# Mutations in a minibinder for UPF0215 protein BRC28_02280

The target is UPF0215 protein BRC28_02280 from unclassified Candidatus Nanohaloarchaea.

Target sequence: MKEGLRFLGIDDGPREAEKLIGVSYRGTEFMEQAGIIDQKPDTGDATEDIIELYHMFEQDIAAVFLDGISFNGFNIADIEKISEELNKPVIAVTSNQPDKDAVRKGLESADLDPSIVSELPDTHSFGDVFIQFAGCSKEKAKRFTEKATLQGNIPETVRAADLIGNAFRKKD

Starting binder: SEKDESLLEQGKVMVPVFFKFKPEEVVEFLKEVVTRFFDILINKAESEEVKEELRELKEETLEEIES

Computed backbone of the complex, before any changes:
């Protein structure tokens, strides 16, 4: 194995900031790149934006971590499609068990097409988090998640992306 | 300057933080770029807690660049 695997983590900022943030890490050791693009809220689809952001990282990424499947409101990530397009494992990680019916209802309430929900991968428990993944085995997804997580339950790449996104949050 | 303000206003921003096999001149360049990036984020953040967390991430990142 090379000098640590590279992971890309993707998260959004606050909905009103309309940002999608990516951060690459070598394992949990250090950040290598950070990227930010615009993402309009509530379009129903995050897939192409995630693919665009990935391609801005001209690196050999071993796996892509997503902070859940919804970005800037109801922009849903088609994990299977992303993994196929990139030819890479894609792993969505959350602290709460995903609720496909709630996502479907949310899309419908926003007058968006809910058909993507039936294509989302099954959810698997892993310690204190839940993962959905594509492009690798369950064992590989668990191993990558372990390698990407320093403390707590969230990969370091995603934690850093979340923190960068919080810079755009308005104080109340 | 104008460049600093436009970084976050443009649609796409990429910041290099670490390069494998970097010479000493690149280390100083990376430290400047990383410092500018985080300082912009710190100044934009409105929460003191978020500012402090960003300062911590900045320090960790700079230390790794120097090592």
């Amino acid at each position: 194995m090379k000098e640590g695997l590279r992971f890309l983590g993707i998260d959004d900022g606050p909905r009103e900031a309309e940002k999608l943030i990516g951060v690459s890490y070598r394992g949990t050791e250090f950040m290598e790149q950070a990227g930010i693009i615009d993402q309009k809220p509530d379009t129903g689809d995050a897939t192409e934006d995630i693919i665009e952001l990935y391609h801005m990282f001209e690196q050999d990424i071993a796996a892509v971590f997503l902070d859940g499947i919804s970005f800037n409101g109801f922009n849903i990530a088609d994990i299977e499609k992303i993994s196929e397009e990139l030819n890479k494992p894609v792993i969505a990680v959350t602290s709460n068990q995903p609720d496909k019916d709630a996502v479907r209802k949310g899309l419908e309430s926003a007058d968006l097409d809910p058909s993507i929900v039936s294509e989302l991968p099954d959810t698997h428990s892993f310690g204190d988090v839940f993962i959905q993944f594509a492009g690798c085995s369950k064992e590989k997804a668990k191993r990558f998640t372990e390698k990407a997580t320093l403390q707590g339950n969230i990969p370091e790449t995603v934690r850093a992306a979340d923190l960068i996104g919080n810079a755009f949050r308005k104080k109340d | 300057s104008e460049k600093d303000e436009s970084l976050l206003e443009q649609g796409k921003v990429m910041v290099p933080v670490f390069f494998k096999f970097k010479p000493e001149e690149v280390v100083e360049f990376l430290k400047e770029v990383v410092t500018r990036f985080f300082d912009i984020l710190i100044n934009k953040a409105e929460s003191e807690e978020v500012k402090e967390e960003l300062r911590e991430l900045k320090e960790e990142t700079l230390e790794e660049i120097e090592s």

All structures and binding effects here are computed predictions, not experimental findings.

## 1. V13M and L41V

Binder strand residue V13 forms a backbone hydrogen bond with target I36, and L41, in the binder's second helix, rests against target I164 and A167. When V13M and L41V are introduced, predicted binding declines. No reliable pose emerges. The shorter valine may underfill the hydrophobic contact, although either mutation could be responsible.

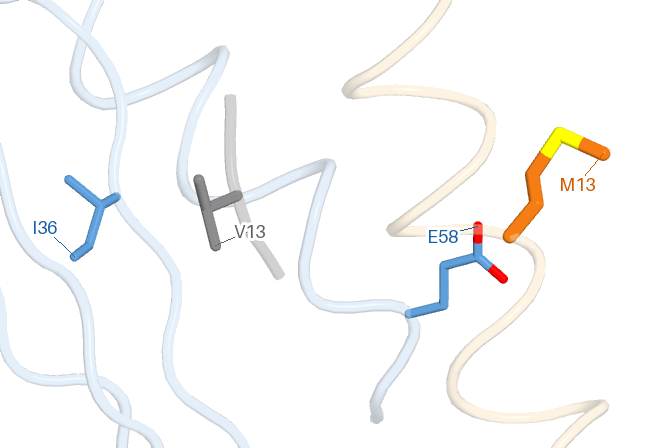
V13M on the earlier pose near target I36 and E58, with the old side chain gray, the new one orange and target residues blue. Throughout, dashed lines are the polar contacts of just the one model drawn; only those that persist from model to model count as bonds in the text.

## 2. P16R and F18M

Binder strand residue P16 grazes target E32 and Q33, while loop residue F18 contacts target F30 and E32 and pairs with the E32 backbone. For P16R with F18M, the predicted call is worse. The binder cannot be placed with confidence; losing the rigid proline might loosen this segment.

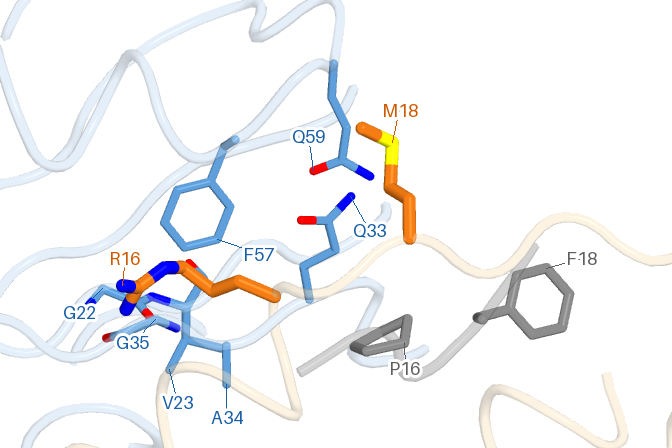
P16R and F18M on the earlier pose, near target Q33, A34 and F57.

## 3. F18N and F19L

Binder F18 again starts against target F30 and E32, while neighboring F19 has no lasting contact. Versus the best design so far, the F18N/F19L mutant is expected to be the stronger binder, and both mutations are kept. In a shifted pose, N18 still touches target F30 and hydrogen-bonds to the M31 and E32 backbone, and L19 also pairs with M31. The extra backbone pairing may explain the gain.

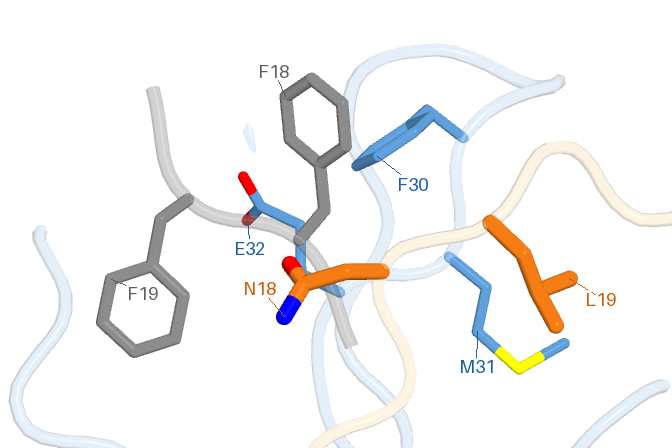
F18N and F19L with target F30, M31 and E32.

## 4. F21V and E64D

Binder loop residue F21 touches target M31 and pairs with the E29 backbone. E64, in the binder's third helix, forms a salt bridge and a hydrogen bond with target R169 and touches K171. The F21V/E64D mutant gains predicted affinity and is carried forward. V21 retains both contacts, whereas D64 only brushes R169, so these contacts do not explain the improvement.

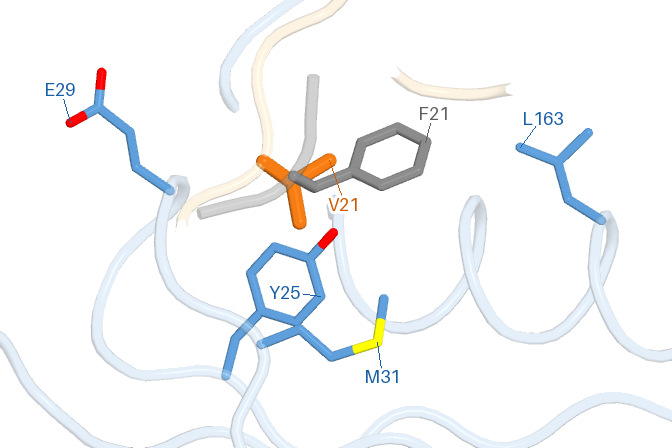
F21V with target Y25, E29, M31 and L163.

## 5. M14W and L57K

Binder strand residue M14 nestles against target Q33, A34, G35, M56 and F57; L57, in the third helix, has no stable contact in this pose. Relative to the best design so far, M14W with L57K is predicted to strongly disfavor complex formation. No dependable pose results. Tryptophan may be too bulky for the methionine site, though L57K could contribute.

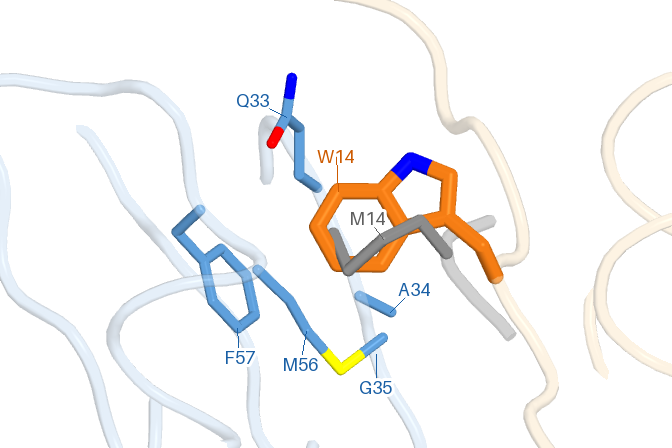
M14W with target Q33, A34, G35, M56 and F57.

## 6. M14K

Binder M14, lying between the target's Q33–G35 strand and its helix residues M56 and F57, now changes alone. When M14K is introduced, predicted binding falls sharply, leaving no credible pose. Lysine is similarly long and flexible, so the likely cost is placing a charge in a largely nonpolar site.

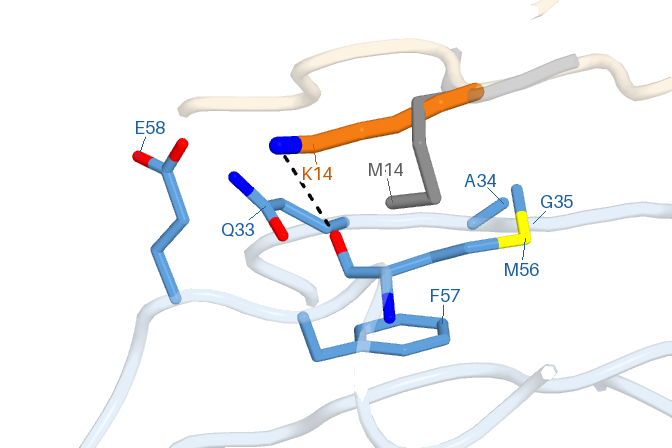
M14K with target Q33–G35 and M56–E58.

## 7. V34F and F37W

In the binder's second helix, V34 lightly touches target A167, and F37 lies against target I36 and F168. The computed verdict on V34F with F37W is much worse. The model finds no convincing placement, perhaps because two enlarged side chains crowd this helix face.

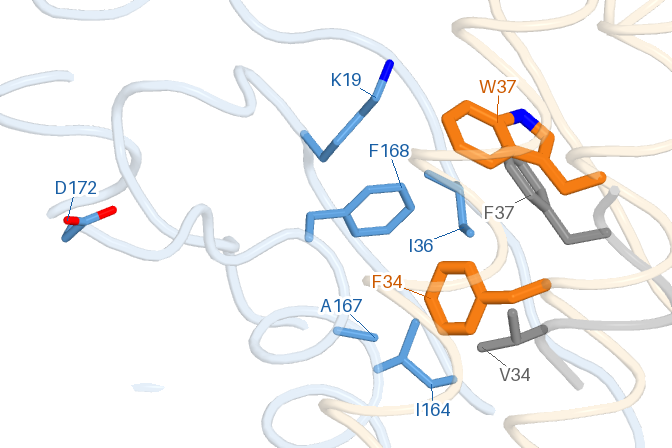
V34F and F37W near target I36, I164, A167 and F168.

## 8. L30F and L57R

Binder L30, in the second helix, contacts target L163 and I164, while L57 has no persistent partner. Against the best design so far, the L30F/L57R mutant is predicted to be the weaker binder. F30 of the binder meets target R159, A160 and L163, and R57 hydrogen-bonds to the target R169 backbone. Losing the I164 contact, or the salt bridge from binder K3 to target E58, may outweigh these additions.

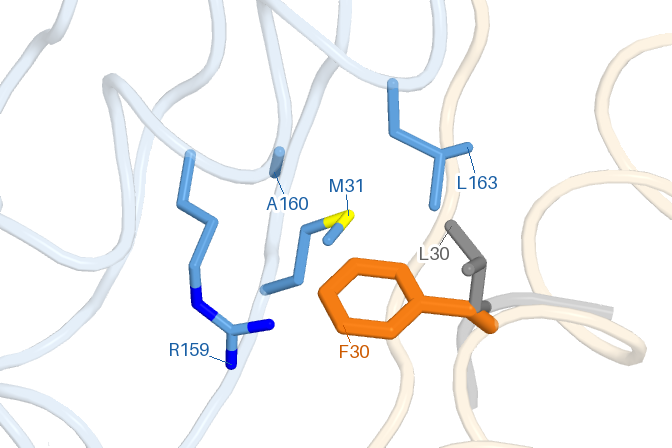
L30F with target M31, R159, A160 and L163, the old binder overlaid on the new pose.

## 9. K12V and P23Y

Binder strand residue K12 lies along target I37, E52 and M56 and forms a salt bridge with E52; loop residue P23 makes no regular contact. The K12V/P23Y mutant shows a large loss of predicted affinity and no trustworthy pose. Valine lacks lysine's reach and charge, a plausible cause, but P23Y may also alter the loop.

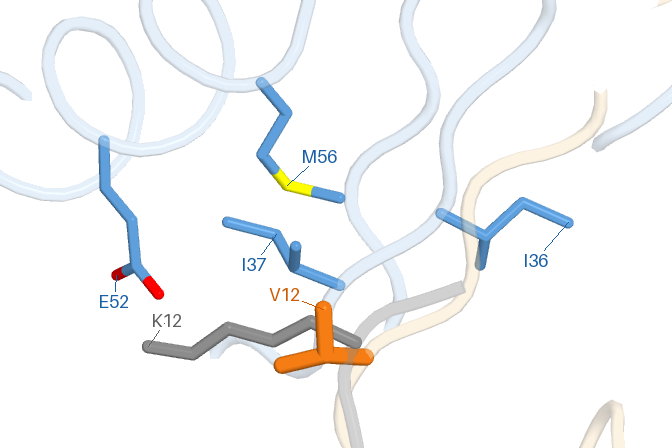
K12V with target I36, I37, E52 and M56.

## 10. V21T

Binder V21 pairs with the target E29 backbone and touches M31. In the model, V21T strongly favors complex formation, and the mutant becomes the best design so far. T21 has no sustained target contact, but the pose shifts: binder V17 gains contact with target E32, K20 with F30, and F37 with A34. Threonine resembles valine in size but is polar, so it may let the loop sit in solvent while the binder settles differently.

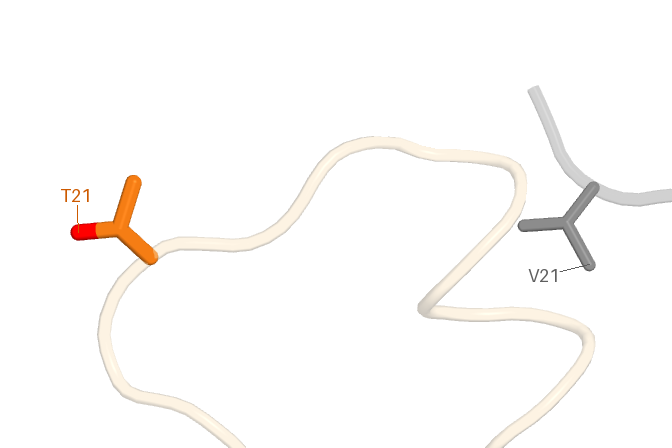
V21T, with the old binder overlaid on the new pose and no target residue close enough to draw.

## 11. D4Y and P23K

Neither D4, in the binder's first helix, nor loop residue P23 engages the target consistently. When D4Y and P23K are introduced, modelled binding declines. Y4 hydrogen-bonds to target Q33 and E58, and K23 to Q151. However, the pose moves and binder M14 and F37 both lose target A34, suggesting that peripheral bonds come at the expense of central packing.

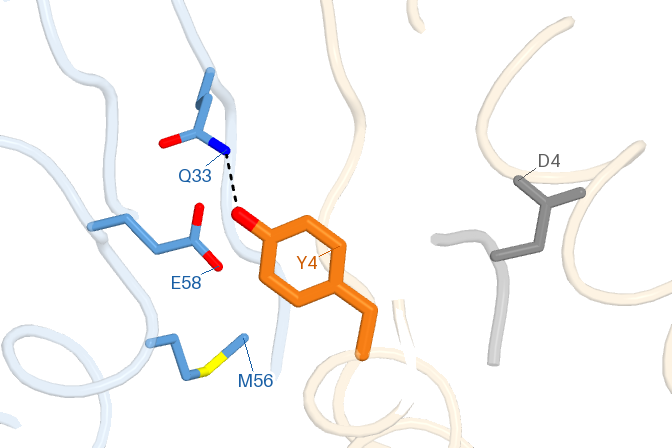
D4Y with target Q33, M56 and E58, the old binder overlaid on the new pose.

## 12. V26E and L57Y

V26, in the binder's second helix, has no steady partner, while L57 now rests on target M31, A160 and L163. For V26E with L57Y, the predicted call is far worse. E26 forms a salt bridge with target R159, but the binder shifts, Y57 moves to target F168, and binder L41 loses I164 and A167. Disrupted hydrophobic packing is the likely cost.

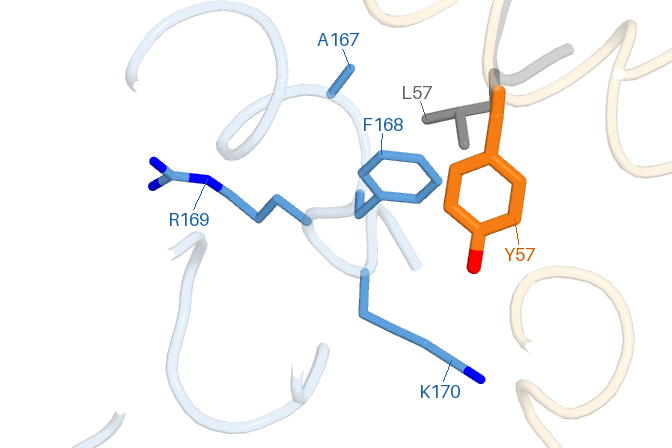
L57Y near target A167, F168, R169 and K170, the old binder overlaid on the new pose.

## 13. E9K and V26E

Binder E9, in the first helix, and V26 both lack stable target contacts. Versus the best design so far, the E9K/V26E mutant is expected to be the weaker binder. K9 touches target D38, and E26 again pairs with R159. Binder L41 again leaves target I164 and A167, hinting that the shared V26E mutation pulls the helix out of place, although it is never tested alone.

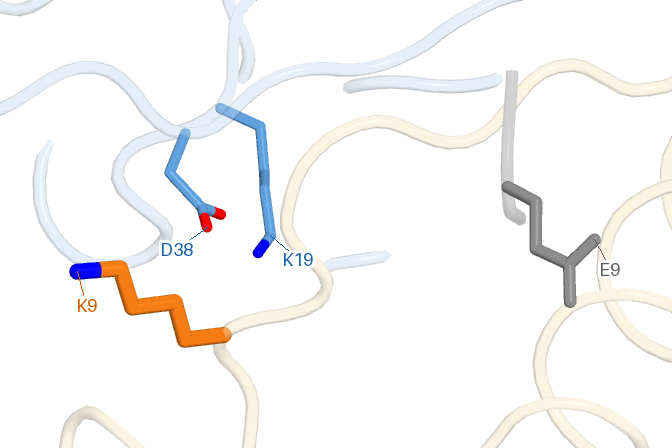
E9K with target K19 and D38, the old binder overlaid on the new pose.

## 14. A45L and L57F

Binder loop residue A45 skims target A167, and L57 contacts target M31, A160 and L163. Predicted affinity drops steeply for the A45L/L57F mutant, which has no reliable pose. Both replacements are hydrophobic but larger, so crowding against the target helix is a possible cause.

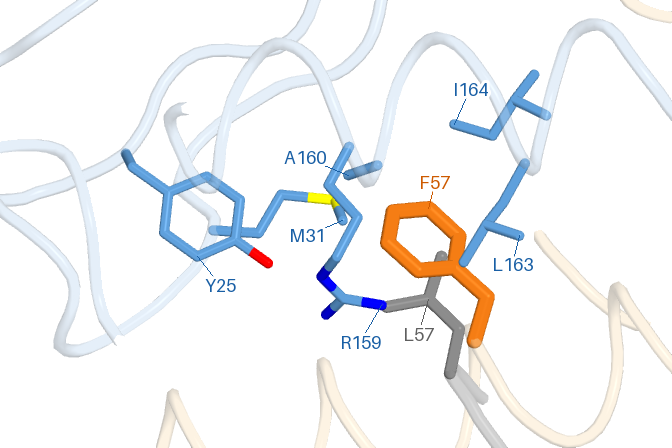
L57F on the earlier pose, near target M31, A160, L163 and I164.

## 15. M14S and K20P

Binder M14 occupies its site beside target M56 and F57, while loop residue K20 touches target F30 near the like-charged R26. Together, M14S and K20P are predicted to strongly disfavor the complex, and the pose becomes uncertain. Serine would leave the methionine site mostly empty, and proline may distort the loop.

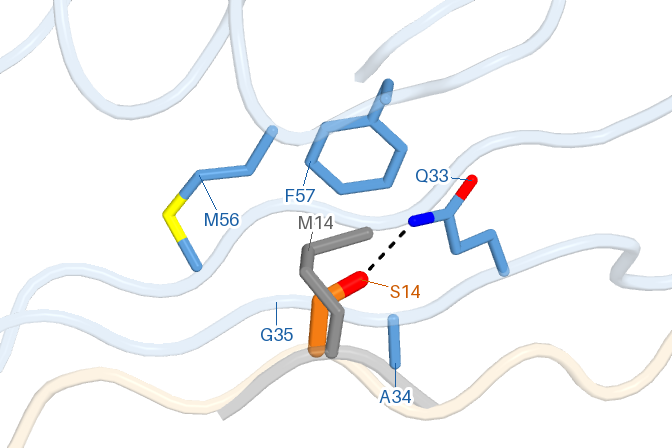
M14S with target Q33, A34, G35, M56 and F57.

## 16. K20P and L41Y

Binder K20 lies by target F30 and R26, and L41 against target I164 and A167. When K20P and L41Y are introduced, predicted binding declines steeply. P20 keeps the F30 contact, but the pose shifts, Y41 meets target F168, and binder E46 loses target K170 and K171. Tyrosine may not fit the leucine site, though K20P could share the blame.

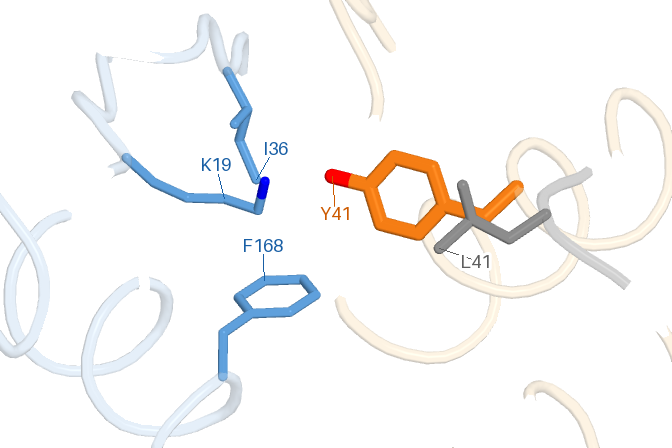
L41Y with target K19, I36 and F168, the old binder overlaid on the new pose.

## 17. D4Y and E5K

Binder D4 and E5, in the first helix, make no lasting target contacts. The computed verdict on D4Y with E5K is much worse. Neither new residue engages the target steadily, so the contacts leave this loss unexplained.

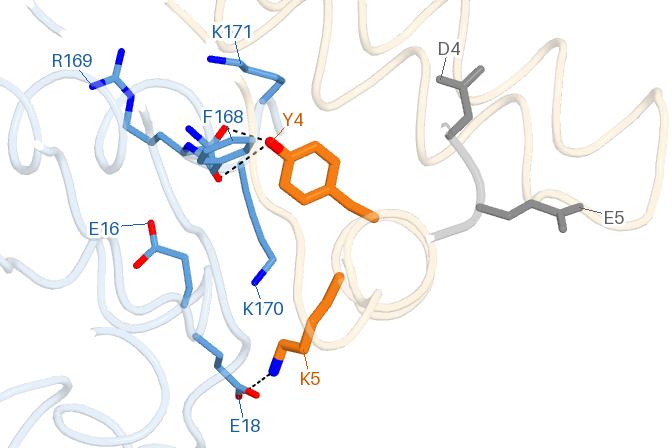
D4Y and E5K near target E16, E18 and F168–K171, the old binder overlaid on the new pose.

## What the target wants from a binder

The best design overall is mutant 10, which carries F18N, F19L, F21T (by way of valine) and E64D. It has a confidently modelled interface and is predicted to bind far better than the start.

Final binder: SEKDESLLEQGKVMVPVNLKTKPEEVVEFLKEVVTRFFDILINKAESEEVKEELRELKEETLEDIES

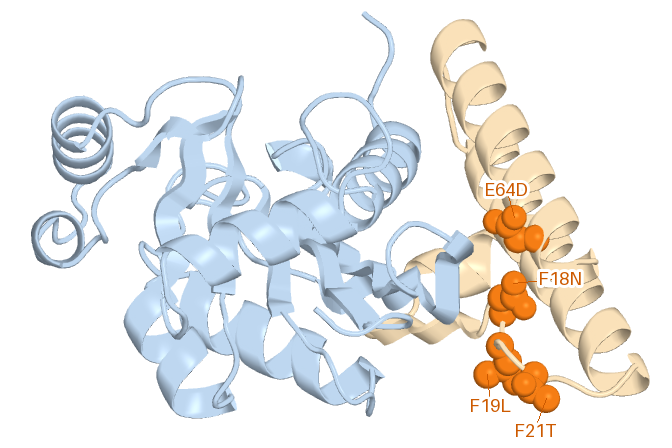
The final complex, with the target pale blue, the binder pale orange and side chains that differ from the start as orange spheres.

The predictions favor backbone pairing along the target's E32–I36 strand, supplied by binder V13, V15, V17 and N18. Beside it, they favor a flexible, nonpolar methionine at binder position 14 and a long, positive side chain at 12 to reach target E52.

The target's helical surface appears to want closely fitted hydrophobic groups: binder F37 against I164 and nearby A34 and I36, L41 against I164 and A167, L54 against L163 and A167, and L57 against M31, A160 and L163. At binder position 21, small, polar threonine is preferred to valine.

The predictions argue against positive charge at binder position 14. Less firmly, because those mutations come in pairs, they disfavor resizing 14 or 41, enlarging 37 or 57, placing proline at 20, and adding peripheral polar contacts that displace the hydrophobic packing.